Edits to a minibinder against a Staphylococcus S1C family serine protease

A tyrosine on a short helix is the most distinctive residue of this site on a Staphylococcus S1C family serine protease. Leucines and an asparagine follow it, with charged residues nearby. A 71-residue minibinder was edited against this surface, each trial building on the best design so far, the current lead. All structures and binding changes were computed by a model that assessed predicted interfaces, and none was measured.

Target sequence: MLAEELEKKGEIQYPNTGIGIKNVSDLLPYERNLLKVPEDVQNGIVVEKLKENGLGKKSGLKIGDVVVELDSKSIQNNLQYRQIIFNHRQDLKTLSAKIYREGKSQEIKIKLK

Starting binder sequence: SEEERERIRRERETFKRLVAEFEEELRRAGPSRSNQEYAEYGKRLAAQLNPDSRFYGRLLRVFLDRIRAAQ

Co-folded model of the target and the binder:
Amino acid sequence: MLAEELEKKGEIQYPNTGIGIKNVSDLLPYERNLLKVPEDVQNGIVVEKLKENGLGKKSGLKIGDVVVELDSKSIQNNLQYRQIIFNHRQDLKTLSAKIYREGKSQEIKIKLK
Amino acid sequence: SEEERERIRRERETFKRLVAEFEEELRRAGPSRSNQEYAEYGKRLAAQLNPDSRFYGRLLRVFLDRIRAAQ
């Protein structure tokens, strides 16, 4: 009950970017292989889901992208990712992110609104 | 545009075919292939679809889900 309520509050409090994430460190070897996560990227979050009409997809994210920096801060896991998103939920329209896609790094701007 | 709609239609049909091929291989080979081998097969199938297609990420998601469900 309480854990479920906290999860619901967390979902309600977070911007709805339509981005499903998972810690890179939690991926099994075959999952890393299929998603083409670079071998030298051991931390960060991988995009596993993107809502078709969501802000994540509109920001240019693709499934398999690995976010390693957000708002100029290195991120290691989904908690850090979510904290940065939450901290800027009301004051920023976009956040800069460094991602790896197909083994190459690039910067994108993730829409929060 | 009509050209974009036709491209999307072709890519959707390719997506459906590739999903069906992957699902058939899962049924045919079952546990005789490792998860790593299925991941490699999935990547070979996905290479037939333009990486910029809206269906490319959906295809990877489907393959991932199917391998996980077979665990």

At the start, the binder's second helix lay against target Y30, N33 and L34. Its third helix also met target Y30 and L34 and reached toward target E31, E48 and K49.

Trial 1. With K43W and I67M, predicted affinity fell sharply, and the binder could not be placed reliably. In the second helix, K43 had hydrogen bonded to target N33 and lain along L34 and K36; in the third, I67 had rested against target Y30. A rigid tryptophan may have been unable to reproduce the lysine's reach, although the methionine could also have contributed.

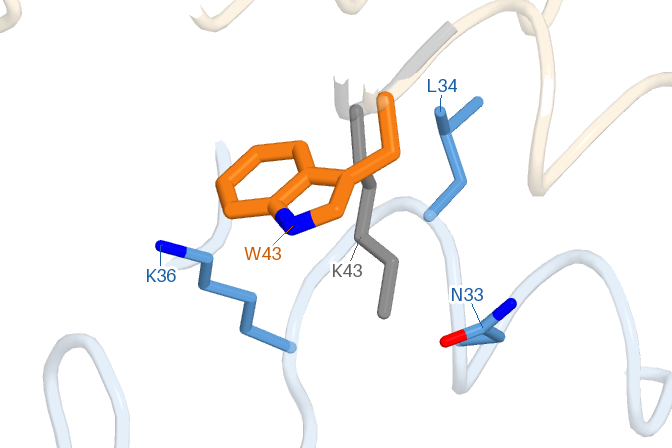
K43W beside target N33, L34 and K36, with the old side chain gray, the new one orange and target residues blue. Dashes in these pictures mark polar contacts in a single prediction; only those that persist from model to model count as bonds in the text.

Trial 2. A46L and N50D together were predicted to be beneficial, and this variant became the current lead. Neither original residue had made steady contact. L46, in the second helix, now grazed target L34, while loop residue D50 stayed clear. Binder Y56 exchanged its hydrogen bond to target K36 for one to E102, and binder Q36 gained one to target N33, although binder F63 and R68 lost contacts. The benefit may have been indirect.

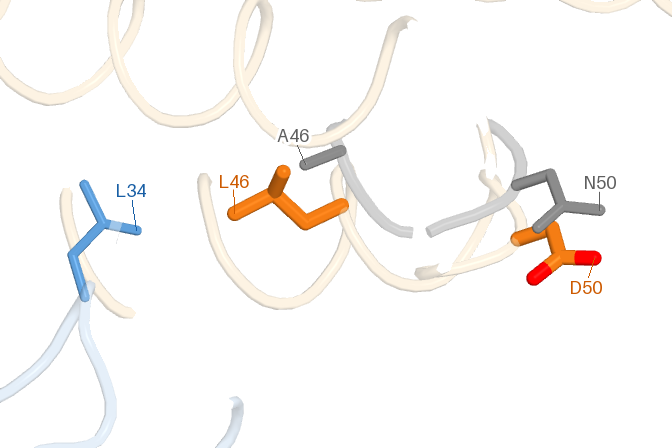
A46L and N50D, shown with target L34.

Trial 3. P51K with L64D was predicted to be strongly deleterious, leaving no dependable binding arrangement. Loop residue P51 had only brushed target K62, but L64, in the third helix, had nestled against target E31, L34 and L35. Aspartate put a negative charge among leucines and beside a glutamate, which was the likelier cause.

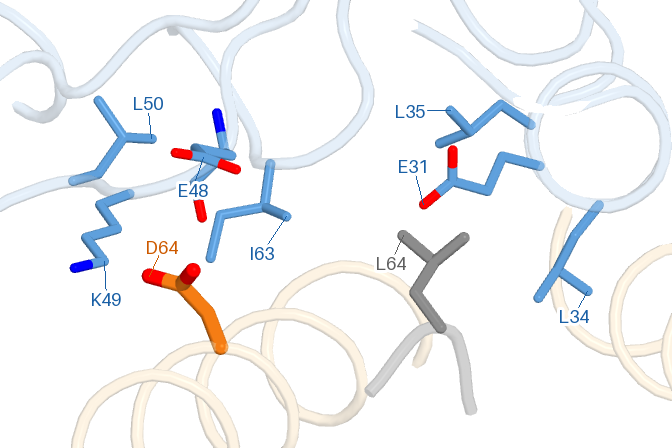
L64D overlaid on the earlier design's pose, among target E31, L34, L35 and E48.

Trial 4. A39M and L64Y brought a steep fall in predicted affinity, and the modelled placement became uncertain. A39, in the second helix, had sat against target Y30 and N33, and L64 against the target's leucine pair. Both replacements added bulk where the chains already met, so crowding at either position was plausible.

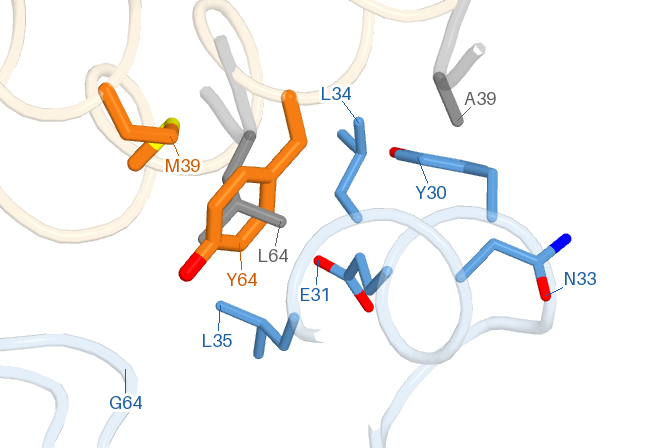
L64Y and A39M near target Y30, E31, N33, L34 and L35.

Trial 5. After L46R and R61I, predicted affinity fell far below that of the current lead. R46 formed a salt bridge with target E102. In the third helix, I61 touched target I63, where the arginine had skimmed target E48 and K49. However, binder L64 lost contact with target L35, and binder L64 and R68 lost backbone hydrogen bonds to target Y30. The new contacts may have pulled the helix from a better position.

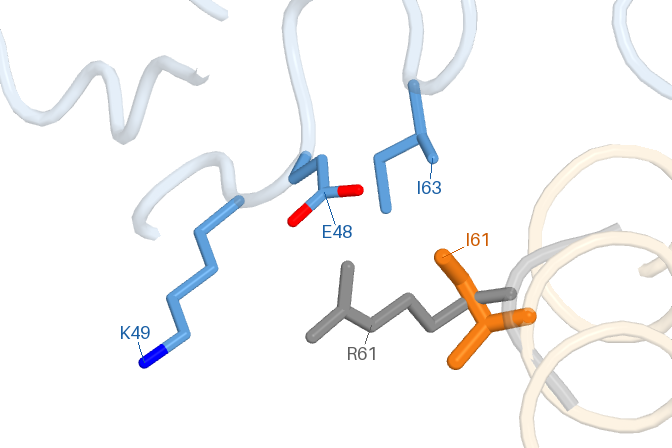
R61I with target E48, K49 and I63.

Trial 6. E40F and Q71L were predicted to be deleterious. In the second helix, phenylalanine lay against target N33 but could not keep the glutamate's hydrogen bond, and binder Q36 lost its bond to the same asparagine. At the binder's C-terminus, L71 met target Y30 more fully than glutamine had. The loss of polar partners for target N33 probably outweighed the added nonpolar contact.

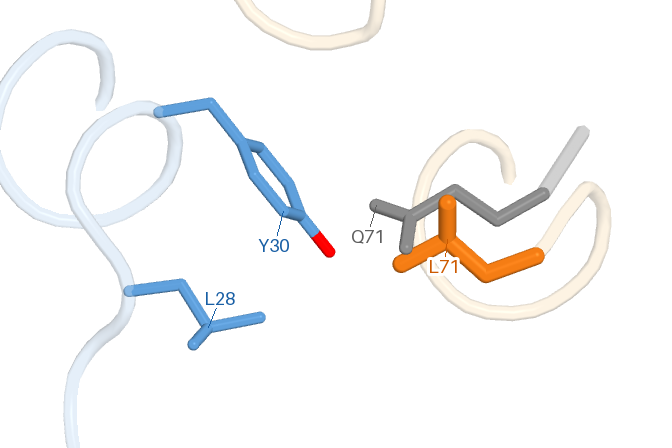
Q71L next to target L28 and Y30.

Trial 7. R61E combined with I67F lowered predicted affinity greatly. E61 formed a salt bridge with target K49, and F67 reached target L34 as well as Y30, while binder R68 lost a backbone hydrogen bond to target Y30. These largely favorable-looking changes did not explain the result, although the glutamate may have been repelled by nearby target E48.

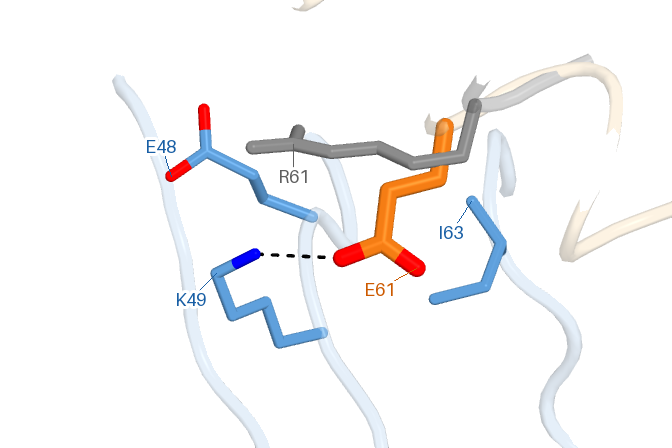
R61E facing target E48, K49 and I63.

Trial 8. The pair E40Q and F63K was predicted to be highly deleterious, and the model found no trustworthy complex. E40 had hydrogen bonded to target N33, something glutamine could in principle also do. F63, in the third helix, had lightly touched target L34. Lysine may have suited that hydrophobic setting poorly or disturbed the binder's own fold.

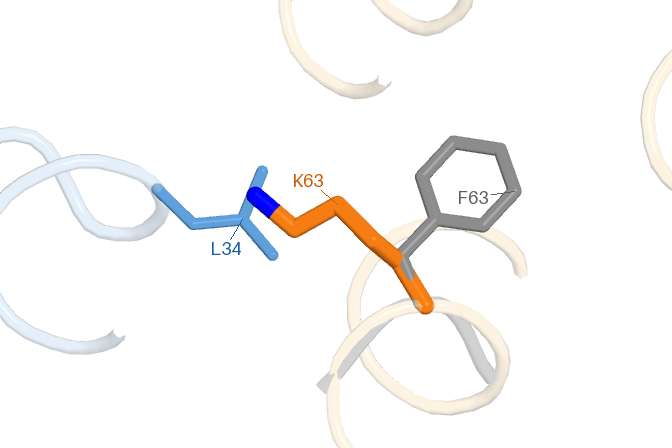
F63K superimposed on the earlier design's pose, beside target L34.

Trial 9. With N35H and Q71H, predicted affinity rose, and both edits entered the current lead. In the second helix, H35 leaned against target Y30, as the asparagine had. H71 made no steady contact, whereas the glutamine had grazed target L28 and Y30. A histidine ring at position 35 may have complemented the tyrosine better, but neither edit was tested alone.

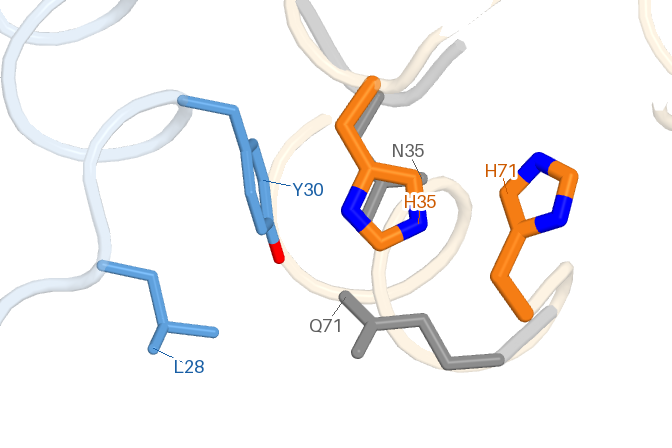
N35H and Q71H around target L28 and Y30.

Trial 10. E40P and P51V caused a large drop in predicted affinity, with no reliable placement of the binder. Proline removed the side chain that had hydrogen bonded to target N33 and, lacking a backbone NH, probably distorted the second helix. P51 had been marginal to the interface, near target K62, but valine may have loosened its loop.

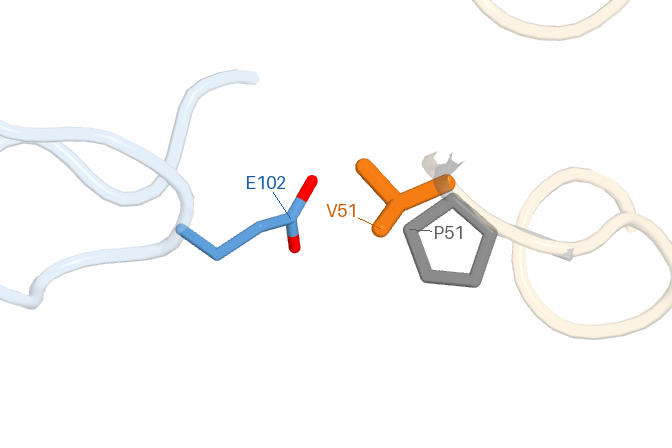
P51V shown with target E102.

Trial 11. L60R with F63L was predicted to be very deleterious. L60, in the third helix, had covered target L34 and L35. Arginine kept those contacts and added a hydrogen bond to the backbone of target L34 and a salt bridge with target E102. L63, like the phenylalanine, only grazed target L34. Binder A39 and K43 lost contact with target N33 and K36, respectively, suggesting that a charged group in this hydrophobic patch displaced the neighboring helix.

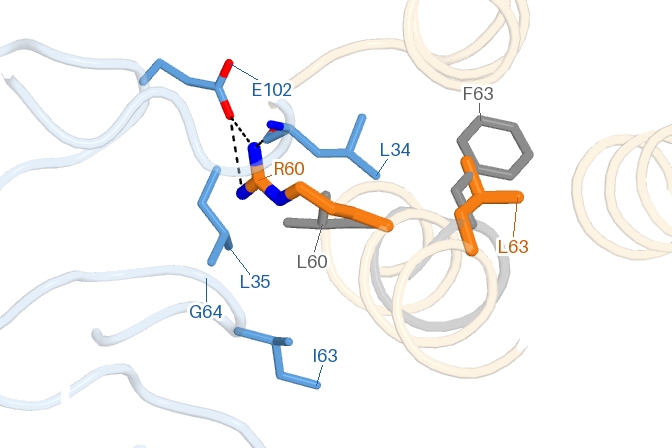
L60R and F63L with target L34, L35, I63 and E102.

Trial 12. Predicted affinity fell markedly with Q36M and G57M. In the second helix, M36 spread over target P29, Y30 and N33 but gave up the glutamine's hydrogen bond to N33. In the third, M57 pressed against target K62 and I63, where glycine had made only faint contact with I63. The missing bond, or bulk at a close approach, could have accounted for the decline.

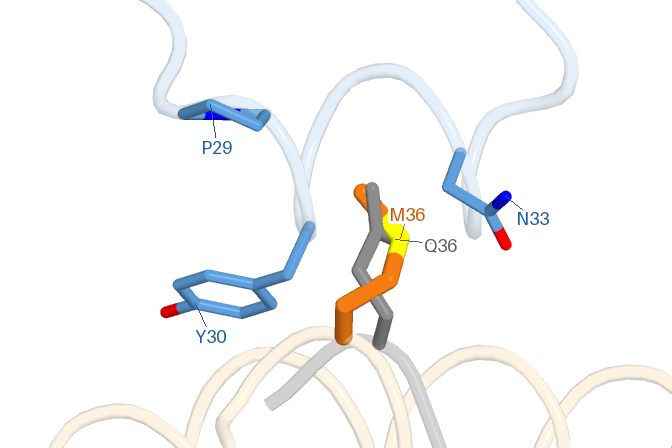
Q36M against target P29, Y30 and N33.

Trial 13. A39Y and E40D were predicted to be strongly deleterious, and the binder's position was left in doubt. Tyrosine was probably too large for the space alanine had occupied against target Y30 and N33. Aspartate kept the charge of E40, but its shorter side chain may not have reached target N33.

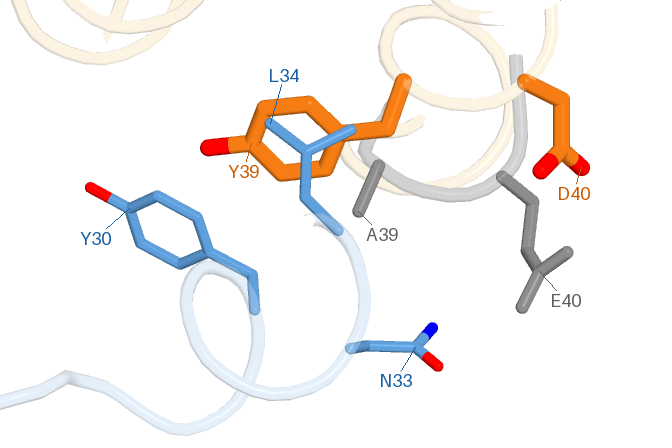
A39Y and E40D near target Y30, N33 and L34.

Trial 14. For A39R with L64F, predicted affinity dropped steeply and no credible arrangement emerged. As in trial 4, both the alanine against target Y30 and N33 and the leucine against target E31, L34 and L35 were enlarged. A similar result with different chemistry pointed to limited space, without showing which position mattered more.

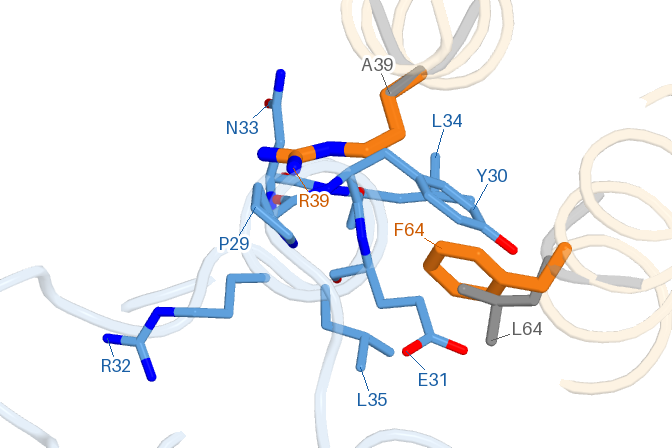
L64F and A39R laid onto the earlier design's pose, along target Y30, E31, N33, L34 and L35.

Trial 15. E40H and Y56N produced a large fall in predicted affinity, and the complex could not be modelled with confidence. E40 had hydrogen bonded to target N33, while Y56, in the third helix, had both bonded to and rested against target E102. The replacements were polar, but probably lacked the reach or geometry to keep these contacts.

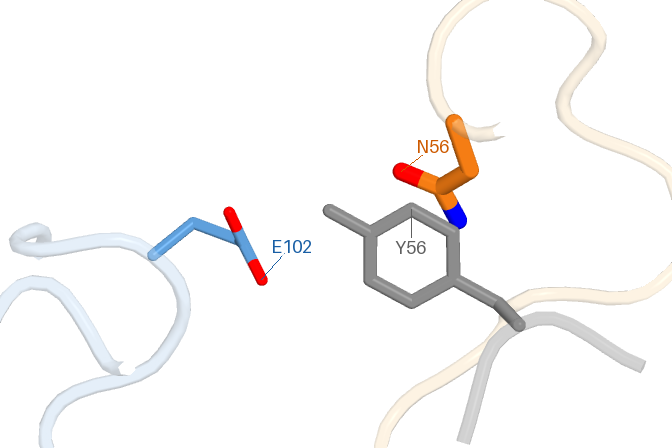
Y56N overlaid on the earlier design's pose, near target E102.

Trial 16. Y38L and I67L were predicted to be beneficial and were carried into the current lead. Position 38, in the second helix, made no steady target contact before or after, and L67 lay against target Y30 as isoleucine had. Binder A39 and F63 closed onto target L34 and binder Q36 onto target Y30, although binder L64 and R68 lost backbone hydrogen bonds to that tyrosine. The leucines may have let the helices settle more snugly.

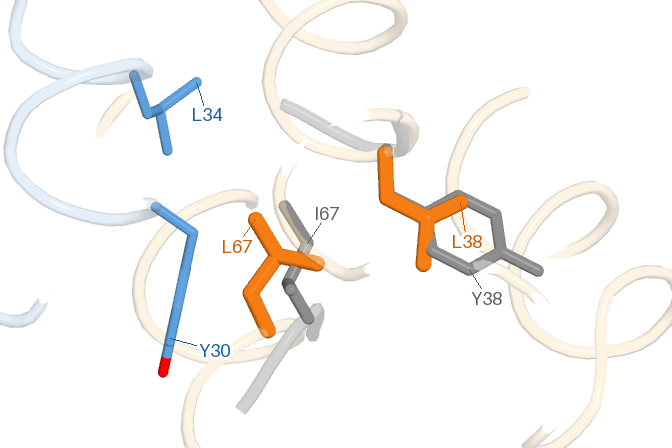
I67L and Y38L with target Y30 and L34.

Trial 17. With Y56L and H71Q, predicted affinity fell. L56 lost the tyrosine's hold on target E102, and binder Q36 let go of target Y30 and N33. H71 had touched target Y30 in the current lead; Q71 kept that contact and added a hydrogen bond, while binder R58 gained a salt bridge with target E52. These gains apparently did not offset the losses, consistent with a role for the tyrosine hydroxyl at position 56.

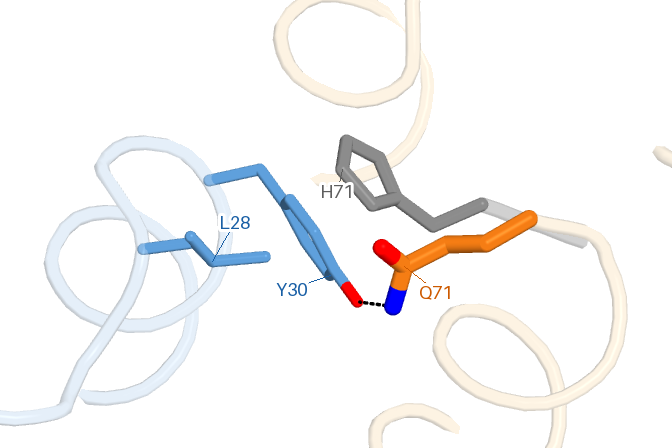
H71Q beside target L28 and Y30.

Trial 18. R58P and R68L, both in the third helix, were predicted to be severely deleterious. R68 had formed salt bridges with target E31 and E48, despite lying near the positive target K22; leucine merely brushed target L28 and Y30. P58 lost the arginine's slight contact with target E52, and binder A39 and F63 drew away from target L34. Lost charge pairing and a proline-distorted helix were both plausible causes.

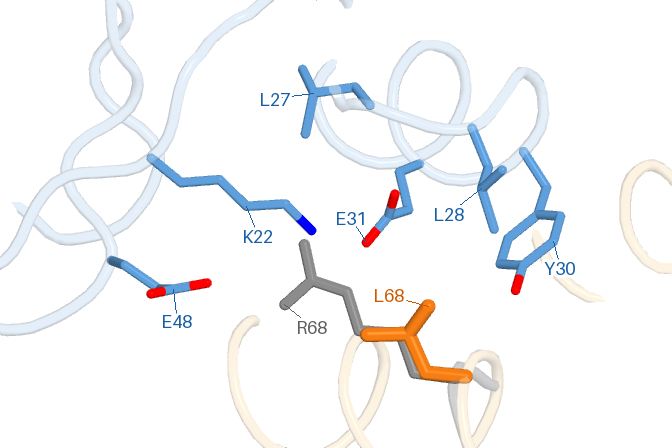
R68L among target K22, L28, Y30, E31 and E48.

Trial 19. D52N with L67Y lowered predicted affinity. In the binder's loop, N52 reduced a salt bridge with target K62 to a hydrogen bond. Y67 reached target L28 as well as Y30, and neighboring binder residues gained contacts around target P29 and Y30. However, binder Q36 lost target Y30 and N33, and binder A39 lost target L34. The weaker charge pairing or a shift around the larger ring may have been responsible.

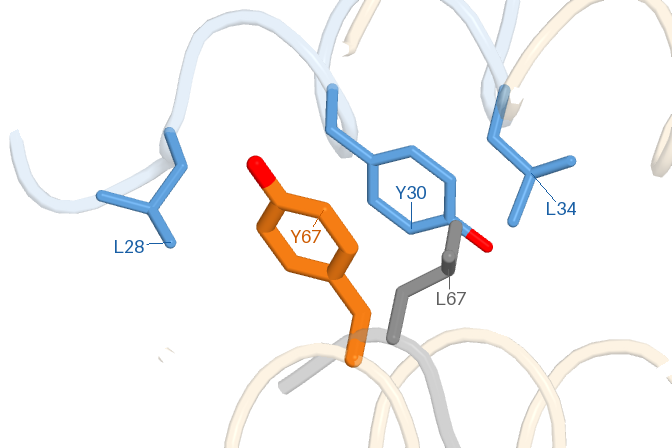
L67Y with target L28, Y30 and L34.

The best design overall came from trial 16 and carried N35H, Y38L, A46L, N50D, I67L and Q71H. Its predicted affinity was far above that of the starting binder, and its interface was modelled with confidence.

Final binder sequence: SEEERERIRRERETFKRLVAEFEEELRRAGPSRSHQELAEYGKRLLAQLDPDSRFYGRLLRVFLDRLRAAH

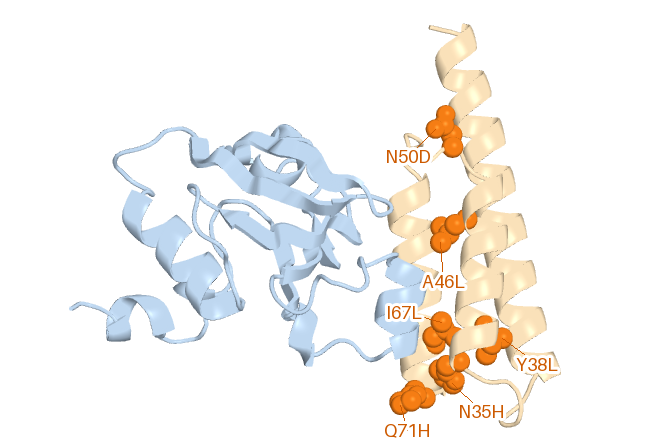
The whole final complex, with the target pale blue, the binder pale orange and side chains that differ from the start as orange spheres.

Because edits came in pairs, the preferences at single positions remained inferences. The predictions favored a close, largely hydrophobic fit around the target's short helix. Binder H35, L67 and H71 flanked target Y30, binder L60 and L64 covered target L34 and L35, and binder F63 also met target L34. A small alanine suited position 39. Target N33 was best served by long polar side chains, namely binder Q36, E40 and K43. At the margins, the predictions favored binder R68 against target E31 and E48, binder R61 by the backbone of target E48, binder D52 against target K62, and binder Y56 against target E102.

The changes to avoid, on these predictions, were added bulk at positions 39 and 64, charge at 60, 63 or 64, aromatic rings at 67, proline within the helices, and replacement of the partners of target N33. New salt bridges or broader contact did not by themselves raise predicted affinity; the favored variants left the central residues in place and adjusted those around them.